Target: threonyl/alanyl tRNA synthetase SAD, from Gammaproteobacteria.

Target sequence: MTEQAYFYHDDLEMGSEVVSCTEQDDQTFHVILSSTIFHPRGGGQASDQGMIGDSIMLGAFIDEQGFVHVTDRAIAVGPVKLSVDPTIRHLHSRYHSAGHLLAYVGEKYGLVGIKGSHLPNQARVVFQPTTSAIEVTKEQIQADLEKLILDNLPRKQKIEAKTRFVSWGDFPYSACGGTHVLSTQDIGKVNITKIKHKKGLLSVSYSIEEEKQQSLRTR

Starting binder, a 90-residue minibinder: QVSSQQFFEEMEKFLKEVRRLAKEEGVSEESLDNVMDALFEVYSFLDEHRVPMSQEQFREFDREMEEIFMRDFKNPRFRQMYEEFMRAVR

Predicted starting complex, target first:
């Protein structure tokens, strides 16, 4: 049983213990820790990456074996230092937080967000229209989402009975164990890429712009 | 039936191959998106509920995928990729 320390704090480095390390057929290793700050794949969010000791932590997931960390090298049982890749963590947090804001926007139009993918290449929120739903354009959603981001709403969170809840500004709390930006402006520029109707549901896809200034400003 | 983790791994391998050939064949972004939507619907179910899909749910998924490939993906290699994927996750 691995303690999920990332529910309780946002630290990107922590000491832990390797409980077991099992080589896989593909020459990667499944590592079980006593405690972890790595967010696993799940809840629509992609896995963290980073380091466990000198080994690269390629991804994490939870299954019947427990909380599995996949590494590129074997790691000895015993004390170890964990380090989360902050760039990857921030990217995933931006996508997940954007999904929550998009769900808030949908409610303005009588749309209830029922599930989401916050994977950078497959990000979307699926909405169930209510009886009060009204037509909405991609441009209207885009403008509303941009306003929430520019309003720079602060993140709020709480833990009740080991369930984490999150919101921004005065919006209602929702249960969410994923990682999120501290304020909505940190999401950056989001583009609504597509609206698609399927089986009575509305799927709204989005992407977050990457900054390319580094390649142009290398002087 | 496979776990959400095994489904995710097979789905990523499948999509990588499909995207590569789709680019070469000029398959539309809409057609490719329909494949991805169907896959992520199943993945989301497995990830959220942590239980196997019913046989009816799985047959509906299979029917939807076959319809998309028959309609929009003309190279027979796409059907071969899909069949390999289905053997891996069934």
């Amino acid at each position: 049983m691995t303690e999920q320390a990332y529910f309780y704090h946002d630290d990107l480095e922590m000491g832990s213990e390797v409980v077991s390390c099992t080589e896989q057929d593909d020459q990667t290793f499944h590592v079980i820790l006593s405690s972890t700050i790595f967010h696993p794949r799940g809840g629509g969010q992609a896995s963290d990456q980073g380091m466990i000791g000198d080994s690269i932590m390629l991804g994490a997931f939870i299954d019947e074996q427990g909380f599995v960390h996949v590494t590129d090298r074997a790691i000895a049982v015993g004390p170890v230092k964990l380090s989360v890749d902050p760039t990857i963590r921030h990217l995933h947090s931006r996508y997940h937080s954007a999904g929550h804001l998009l769900a808030y926007v949908g409610e303005k139009y009588g749309l209830v967000g029922i599930k989401g993918s916050h994977l950078p290449n497959q990000a979307r929120v699926v909405f169930q229209p209510t009886t009060s739903a009204i037509e909405v354009t991609k441009e209207q959603i885009q403008a509303d989402l941009e306003k929430l981001i520019l309003d720079n709403l602060p993140r709020k969170q709480k833990i009740e009975a080991k369930t984490r809840f999150v919101s921004w500004g005065d919006f209602p709390y929702s249960a969410c164990g994923g990682t999120h930006v501290l304020s909505t402006q940190d999401i950056g520029k989001v583009n609504i890429t597509k609206i698609k109707h399927k089986k009575g549901l509305l799927s709204v896809s989005y992407s977050i712009e990457e900054e390319k200034q580094q390649s142009l400003r290398t002087r | 039936q496979v776990s959400s983790q095994q489904f995710f791994e097979e789905m990523e391998k499948f999509l990588k191959e499909v995207r590569r050939l789709a680019k070469e064949e000029g398959v539309s972004e809409e057609s490719l998106d329909n494949v991805m939507d169907a896959l992520f619907e199943v993945y989301s179910f497995l990830d959220e509920h942590r239980v196997p899909m019913s046989q009816e749910q799985f047959r509906e998924f299979d029917r939807e995928m076959e319809e998309i490939f028959m309609r929009d993906f003309k190279n027979p290699r796409f059907r071969q990729m899909y069949e390999e994927f289905m053997r891996a996750v069934r």

Every structure and binding effect described here is a computed estimate, not a measurement, and only experiments could confirm it.

## Mutant 1: R19→L + D33→S + D47→N

The starting design is the first reference. R19 sits on the binder's helix 1, and D33 and D47 on helix 2. What happens when all three lose their charge?

Result: the mutant is predicted to strongly diminish binding, so the reference stays. In the reference, D33 forms salt bridges with the target's R124, K194 and K196, while D47 pairs with R41 and hydrogen-bonds to the backbone of G43. R19 only grazes N121 and Q122. The mutant yields no reliable pose, so its new contacts cannot be read. Losing two acids that face basic residues is a likely reason, though the three mutations cannot be separated.

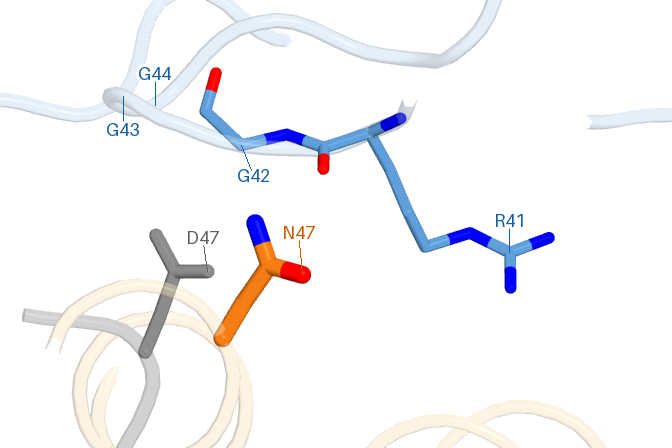
Close-up of D47→N, with the old side chain gray, the new one orange and the target's R41, G42, G43 and G44 blue. In every panel, a dashed line is a polar contact in that particular model; the discussion ignores those that don't recur across predictions.

## Mutant 2: Q5→E + D47→N + E64→G

Q5 is on helix 1, D47 on helix 2 and E64 on helix 3. Can the reference absorb these three mutations together?

Result: it is predicted to diminish binding, and the reference is kept. Q5 hydrogen-bonds to R41 and packs against R41 and F61; E5 keeps only a hydrogen bond from its own backbone to R41. N47 loses the salt bridge to R41, and G64 loses those that E64 made with K198 and K199. The binder also shifts: F8 gains packing on G44, Q45 and L119, while N34 and Y43 lose their hydrogen bonds to K196 and R41. The lost charge pairs probably cost more than the new packing returns.

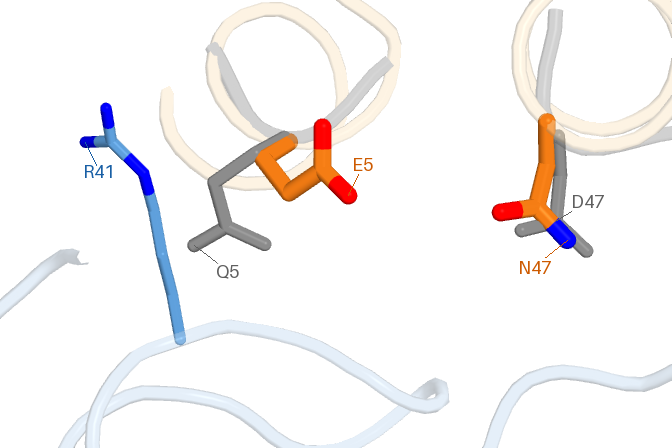
Close-up of Q5→E and D47→N, with the old binder laid onto the new pose and the target's R41 drawn.

## Mutant 3: M36→I

M36 lies on helix 2. Does it matter which hydrophobic side chain sits here?

Result: this single mutation is predicted to boost binding, and the mutant becomes the reference. Both M36 and I36 pack on the target's Q122, so the direct contact hardly changes. Elsewhere, the binder's R19 gains a hydrogen bond to the backbone of N121. Isoleucine keeps the position hydrophobic, which probably preserves the packing; the contacts do not show how the swap brings R19 into play.

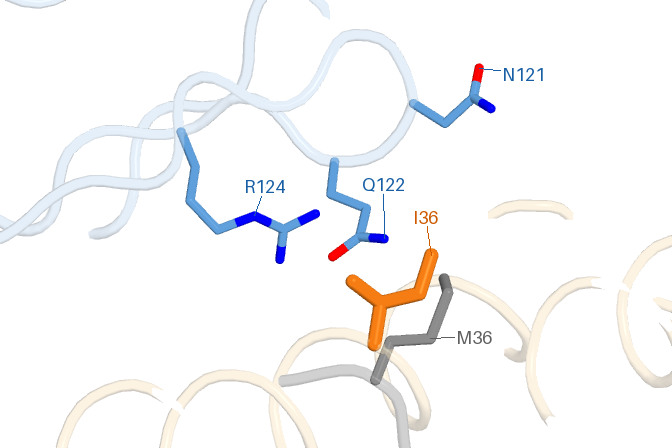
Close-up of M36→I, with the target's N121, Q122 and R124 drawn.

## Mutant 4: S4→I + K23→A

Both residues are on helix 1, S4 near its start and K23 further along. What follows from replacing a polar and a charged residue with hydrophobic ones?

Result: the pair is predicted to boost binding, and it is carried forward as the new reference. S4 hydrogen-bonds to the target's R41; I4 packs against that same arginine instead. K23 has no steady target contact, and neither does A23. Isoleucine's larger hydrophobic surface may help at position 4, but the two mutations came together and the credit cannot be divided.

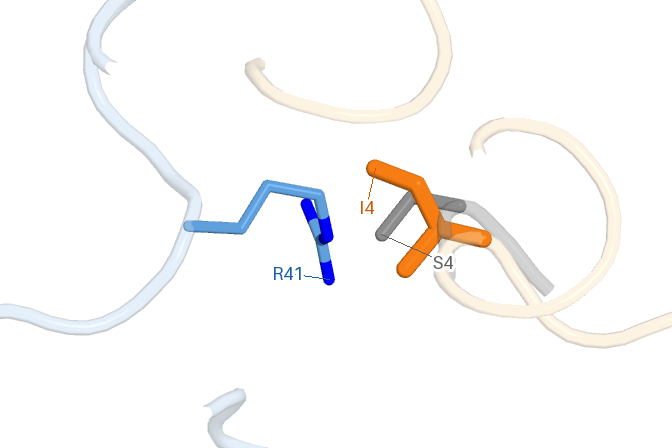
Close-up of S4→I, with the target's R41 drawn.

## Mutant 5: E9→D + D47→E

These mutations trade one acid for another, at position 9 on helix 1 and position 47 on helix 2. Does side-chain length matter if the charge stays?

Result: the mutant is predicted to strongly diminish binding, leaving the reference in place. Position 9 has no steady target contact before or after. D47 has a salt bridge with R41 and a hydrogen bond to the backbone of G43; E47 keeps the latter and packs on G42, but loses the salt bridge. That loss may contribute, since charge alone evidently does not guarantee the pairing.

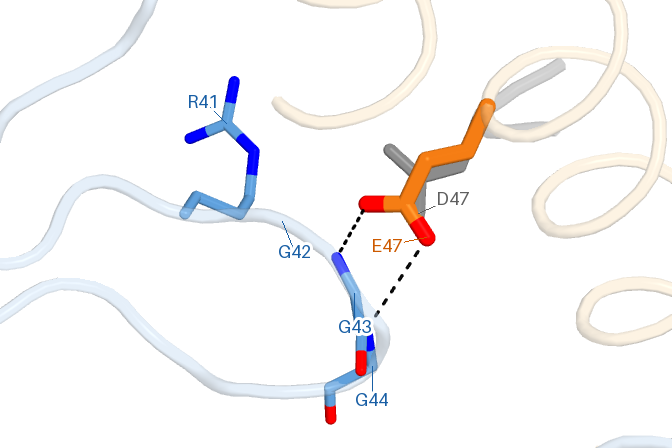
Close-up of D47→E in this double mutant, with the target's R41, G42, G43 and G44 drawn.

## Mutant 6: E30→D + F40→W

Both positions are on helix 2. Can a shorter acid and a larger aromatic ring improve the reference?

Result: binding is predicted to diminish, and the reference stands. D30 forms a salt bridge with the target's K194, which E30 merely brushes. F40 packs on K115, G116, S117 and R124; W40 keeps the first three, swapping R124 for V126. Meanwhile, the unchanged D47 loses its salt bridge with R41. Tryptophan's extra bulk may fit less well, but the paired mutation leaves this unproven.

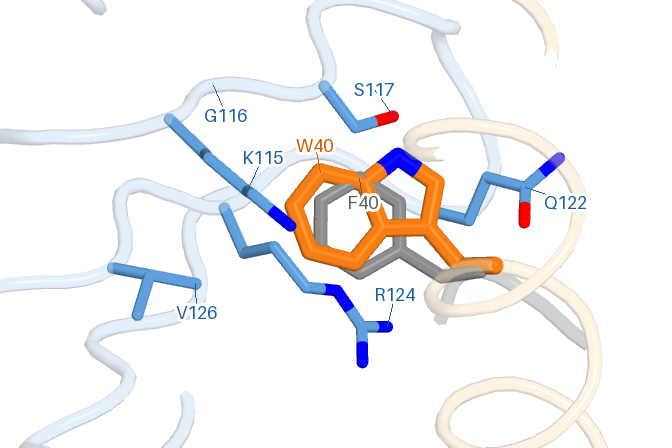
Close-up of F40→W, with the target's K115, G116, S117, Q122, R124 and V126 drawn.

## Mutant 7: L15→Q + E30→W + F40→K

L15 is on helix 1; E30 and F40 are on helix 2. How does the interface respond to this change of character at three sites?

Result: the mutant is predicted to strongly diminish binding and is dropped. No dependable pose emerges, so only the old contacts are informative: F40 packs on K115, G116, S117 and R124, while L15 and E30 lightly touch Q122 and K194. A lysine at 40 would bring positive charge towards K115 and R124, a plausible source of repulsion, though all three mutations may contribute.

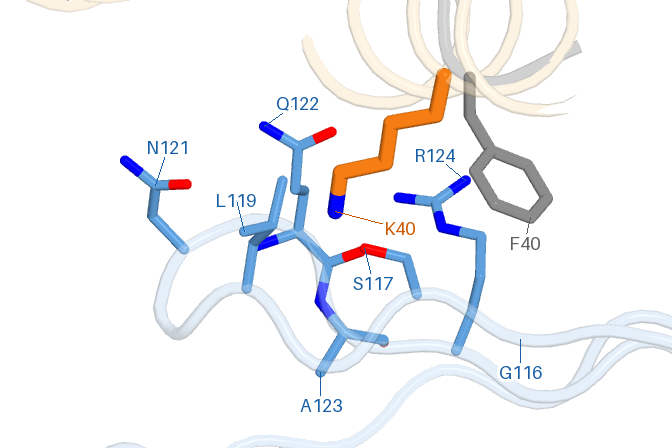
Close-up of F40→K, with the mutant laid onto the reference pose and the target's G116, S117, L119, N121, Q122, A123 and R124 drawn.

## Mutant 8: Q6→E

Q6 is on helix 1. Does adding a negative charge here help against a target rich in lysine and arginine?

Result: no, this mutation alone is predicted to diminish binding, and the reference remains. Neither Q6 nor E6 holds a steady target contact, and F40 even gains packing on V126. The contacts do not explain the loss.

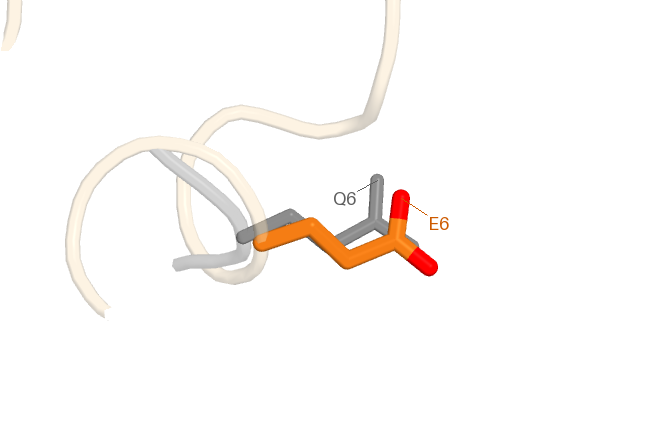
Close-up of Q6→E, where no target residue is close enough to be drawn.

## Mutant 9: E12→Q + E41→L

E12 sits on helix 1 and E41 on helix 2. What happens when both acids become neutral?

Result: the mutant is predicted to diminish binding and does not replace the reference. Q12 gains a hydrogen bond to Q122, where E12 only skims L119 and Q122. L41, however, has no steady contact, whereas E41 forms a salt bridge with K198. New contacts also appear from I36 to R124 and from E48 to K115. Removing negative charge near a basic surface may outweigh these gains.

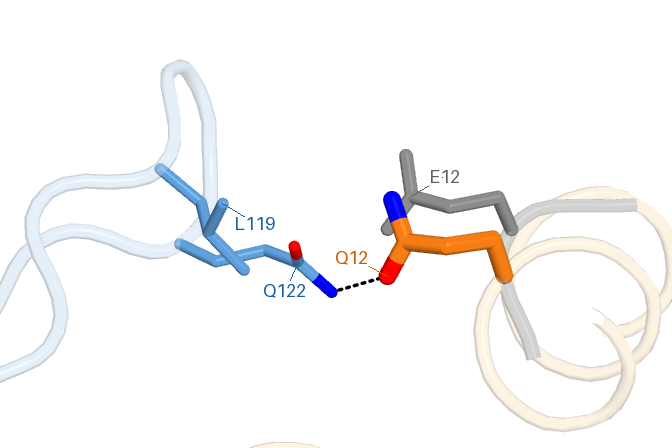
Close-up of E12→Q, with the target's L119 and Q122 drawn.

## Mutant 10: E12→K + E64→N

E12 is on helix 1 and E64 on helix 3. Can the reference tolerate a reversed charge at one and a neutral side chain at the other?

Result: it is predicted to strongly diminish binding, so the reference holds. E64 has a salt bridge with K198, and E12 touches L119 and Q122 only lightly. The mutant gives no trustworthy pose. Its more positive charge probably suits this basic target poorly, but neither mutation can be blamed alone.

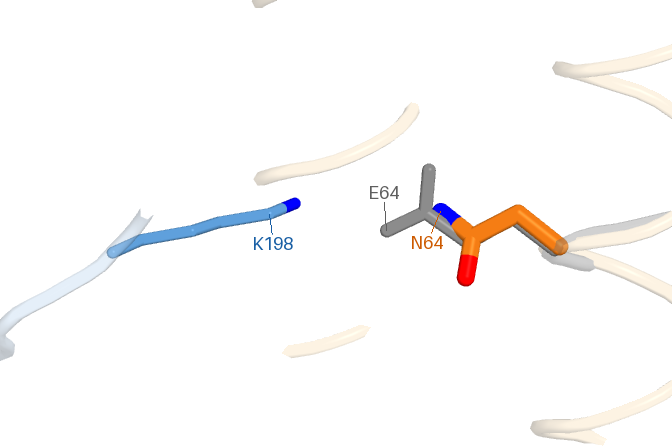
Close-up of E64→N, with the mutant laid onto the reference pose and the target's K198 drawn.

## Mutant 11: E9→D + D47→E + R59→E

This is the pair from mutant 5 plus R59→E on helix 3, tested on the same reference. Does the third mutation alter the answer?

Result: it does. The triple mutant is predicted to boost binding and becomes the reference. D9 now forms a salt bridge with R41, as does E12, which also packs on L119; L15 packs on Q122. E47 only grazes G42, G43 and G44. Some contacts disappear: D33 with R124, Y43 with R41, and E64 with K198. Comparison with mutant 5 isolates R59→E as the deciding addition in this context, yet residue 59 has no steady target contact, so how it helps is unclear.

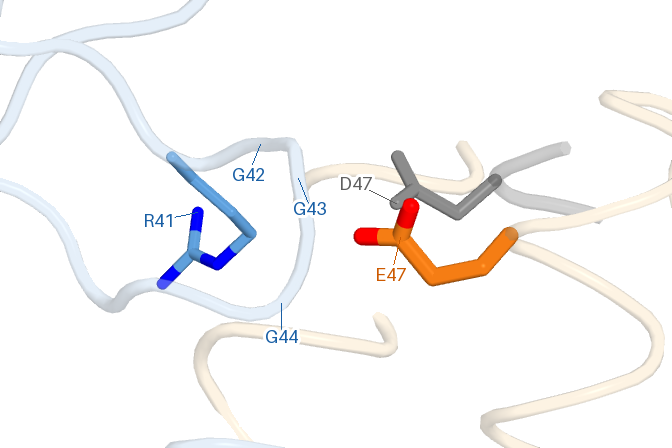
Close-up of D47→E in this triple mutant, with the target's R41, G42, G43 and G44 drawn.

## Mutant 12: Q5→E + E12→A

Both residues are on helix 1. Can the reference spare their present side chains?

Result: the mutant is predicted to strongly diminish binding, and the reference is unchanged. Q5 hydrogen-bonds to R41 and packs on F61; E12 has a salt bridge with R41 and packs on L119. The mutant's pose is too uncertain to read. Alanine cannot replace glutamate's charge, a likely part of the loss, though Q5→E may share in it.

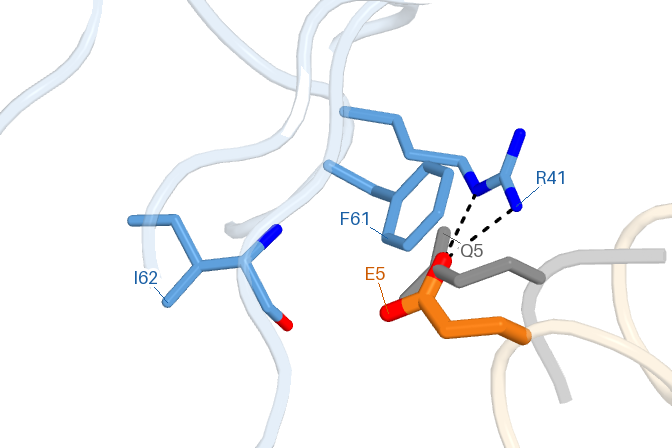
Close-up of Q5→E, with the target's R41, F61 and I62 drawn.

## Mutant 13: A38→P

A38 lies within helix 2 and has no steady target contact. Is it therefore free to change?

Result: apparently not; this single mutation is predicted to strongly diminish binding, and the reference stays. P38 makes no steady contact either, but the binder shifts. E12 loses R41 and L119, and L15 loses Q122, while F40 gains L119 and E47 gains G42. Proline disrupts helices, so the damage probably comes through the binder's shape.

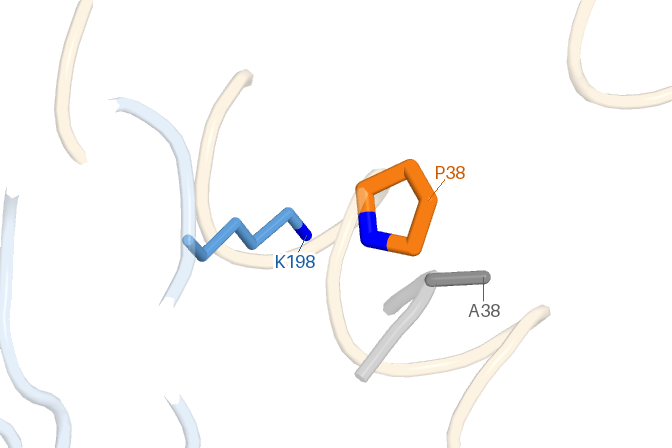
Close-up of A38→P, with the target's K198 drawn.

## Mutant 14: F8→V + F40→M

F8 is on helix 1 and F40 on helix 2. Will smaller or more flexible hydrophobic side chains serve in place of two aromatic rings?

Result: the mutant is predicted to strongly diminish binding and is set aside. V8 still packs on R41, as F8 does. F40 packs on G116, S117, Q122, R124 and V126, but M40 reaches only L119. The pose shifts, costing E12 its packing on L119 and Y43 its packing on S117, while E47 gains G42 and E64 regains K198. Loss of the broad aromatic contact at 40 is a reasonable suspect.

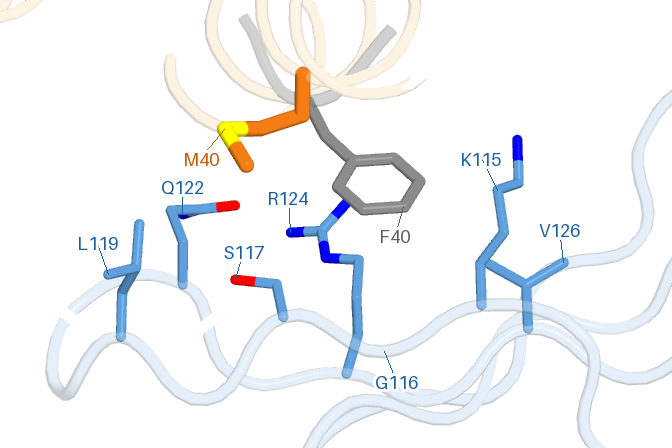
Close-up of F40→M, with the target's K115, G116, S117, L119, Q122, R124 and V126 drawn.

## Mutant 15: I36→K + Y43→L

Both positions are on helix 2. Can one take a positive charge while the other loses its aromatic ring?

Result: binding is predicted to diminish strongly, and the reference is retained. K36 still packs on Q122, but L43 packs on R41 instead of S117 and L119. As the binder shifts, D9 and E12 lose their salt bridges with R41, and E12 leaves L119. New salt bridges from E47 to R41, E60 to K199 and E64 to K198 do not make up for this. Lysine's positive charge probably sits badly on this basic surface.

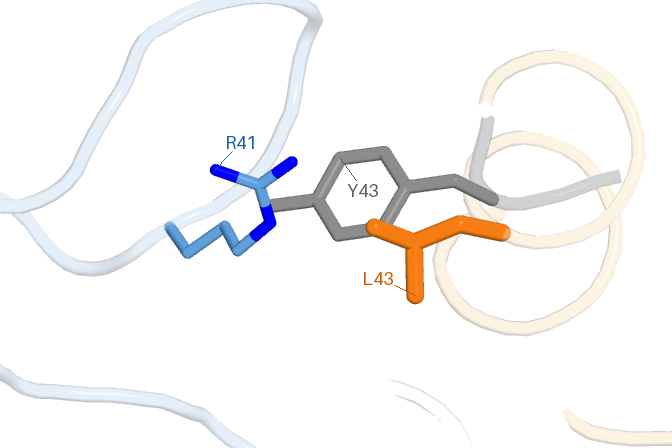
Close-up of Y43→L, with the old binder laid onto the new pose and the target's R41 drawn.

## What this target wants from a binder

The overall best is mutant 11, predicted to bind far better than the starting design. It carries S4→I, E9→D, K23→A, M36→I, D47→E and R59→E.

Final binder sequence: QVSIQQFFDEMEKFLKEVRRLAAEEGVSEESLDNVIDALFEVYSFLEEHRVPMSQEQFEEFDREMEEIFMRDFKNPRFRQMYEEFMRAVR

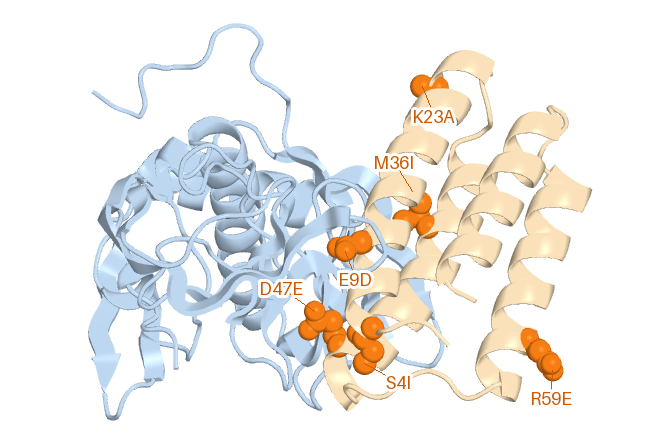
The whole final complex, with the target pale blue, the binder pale orange and the side chains that differ from the start shown as orange spheres.

The predictions favor acids facing the target's basic residues. In the final model, D9 and E12 pair with R41, D33 with K194, and D37 with R124 and K196. D37 was never varied, and the losses at 12 and 33 always came with other mutations, so their individual weight is uncertain.

Between these charges, the target favors hydrophobic and aromatic packing. F40 spans G116, S117, Q122, R124 and V126; tryptophan, lysine and methionine there all accompany losses, though never alone. Y43 packs on S117 and L119, and L15 on Q122. Position 36 has the clearest evidence: isoleucine beats methionine on its own. Q5 is best left as glutamine, since both mutants with glutamate there do worse, again in company.

The predictions advise against adding positive charge at the interface, and against proline within helix 2. Position 47 depends on context: asparagine appears only in losing mutants, while glutamate succeeds only alongside R59→E. Finally, residues without target contacts still matter, as Q6→E and A38→P each show alone.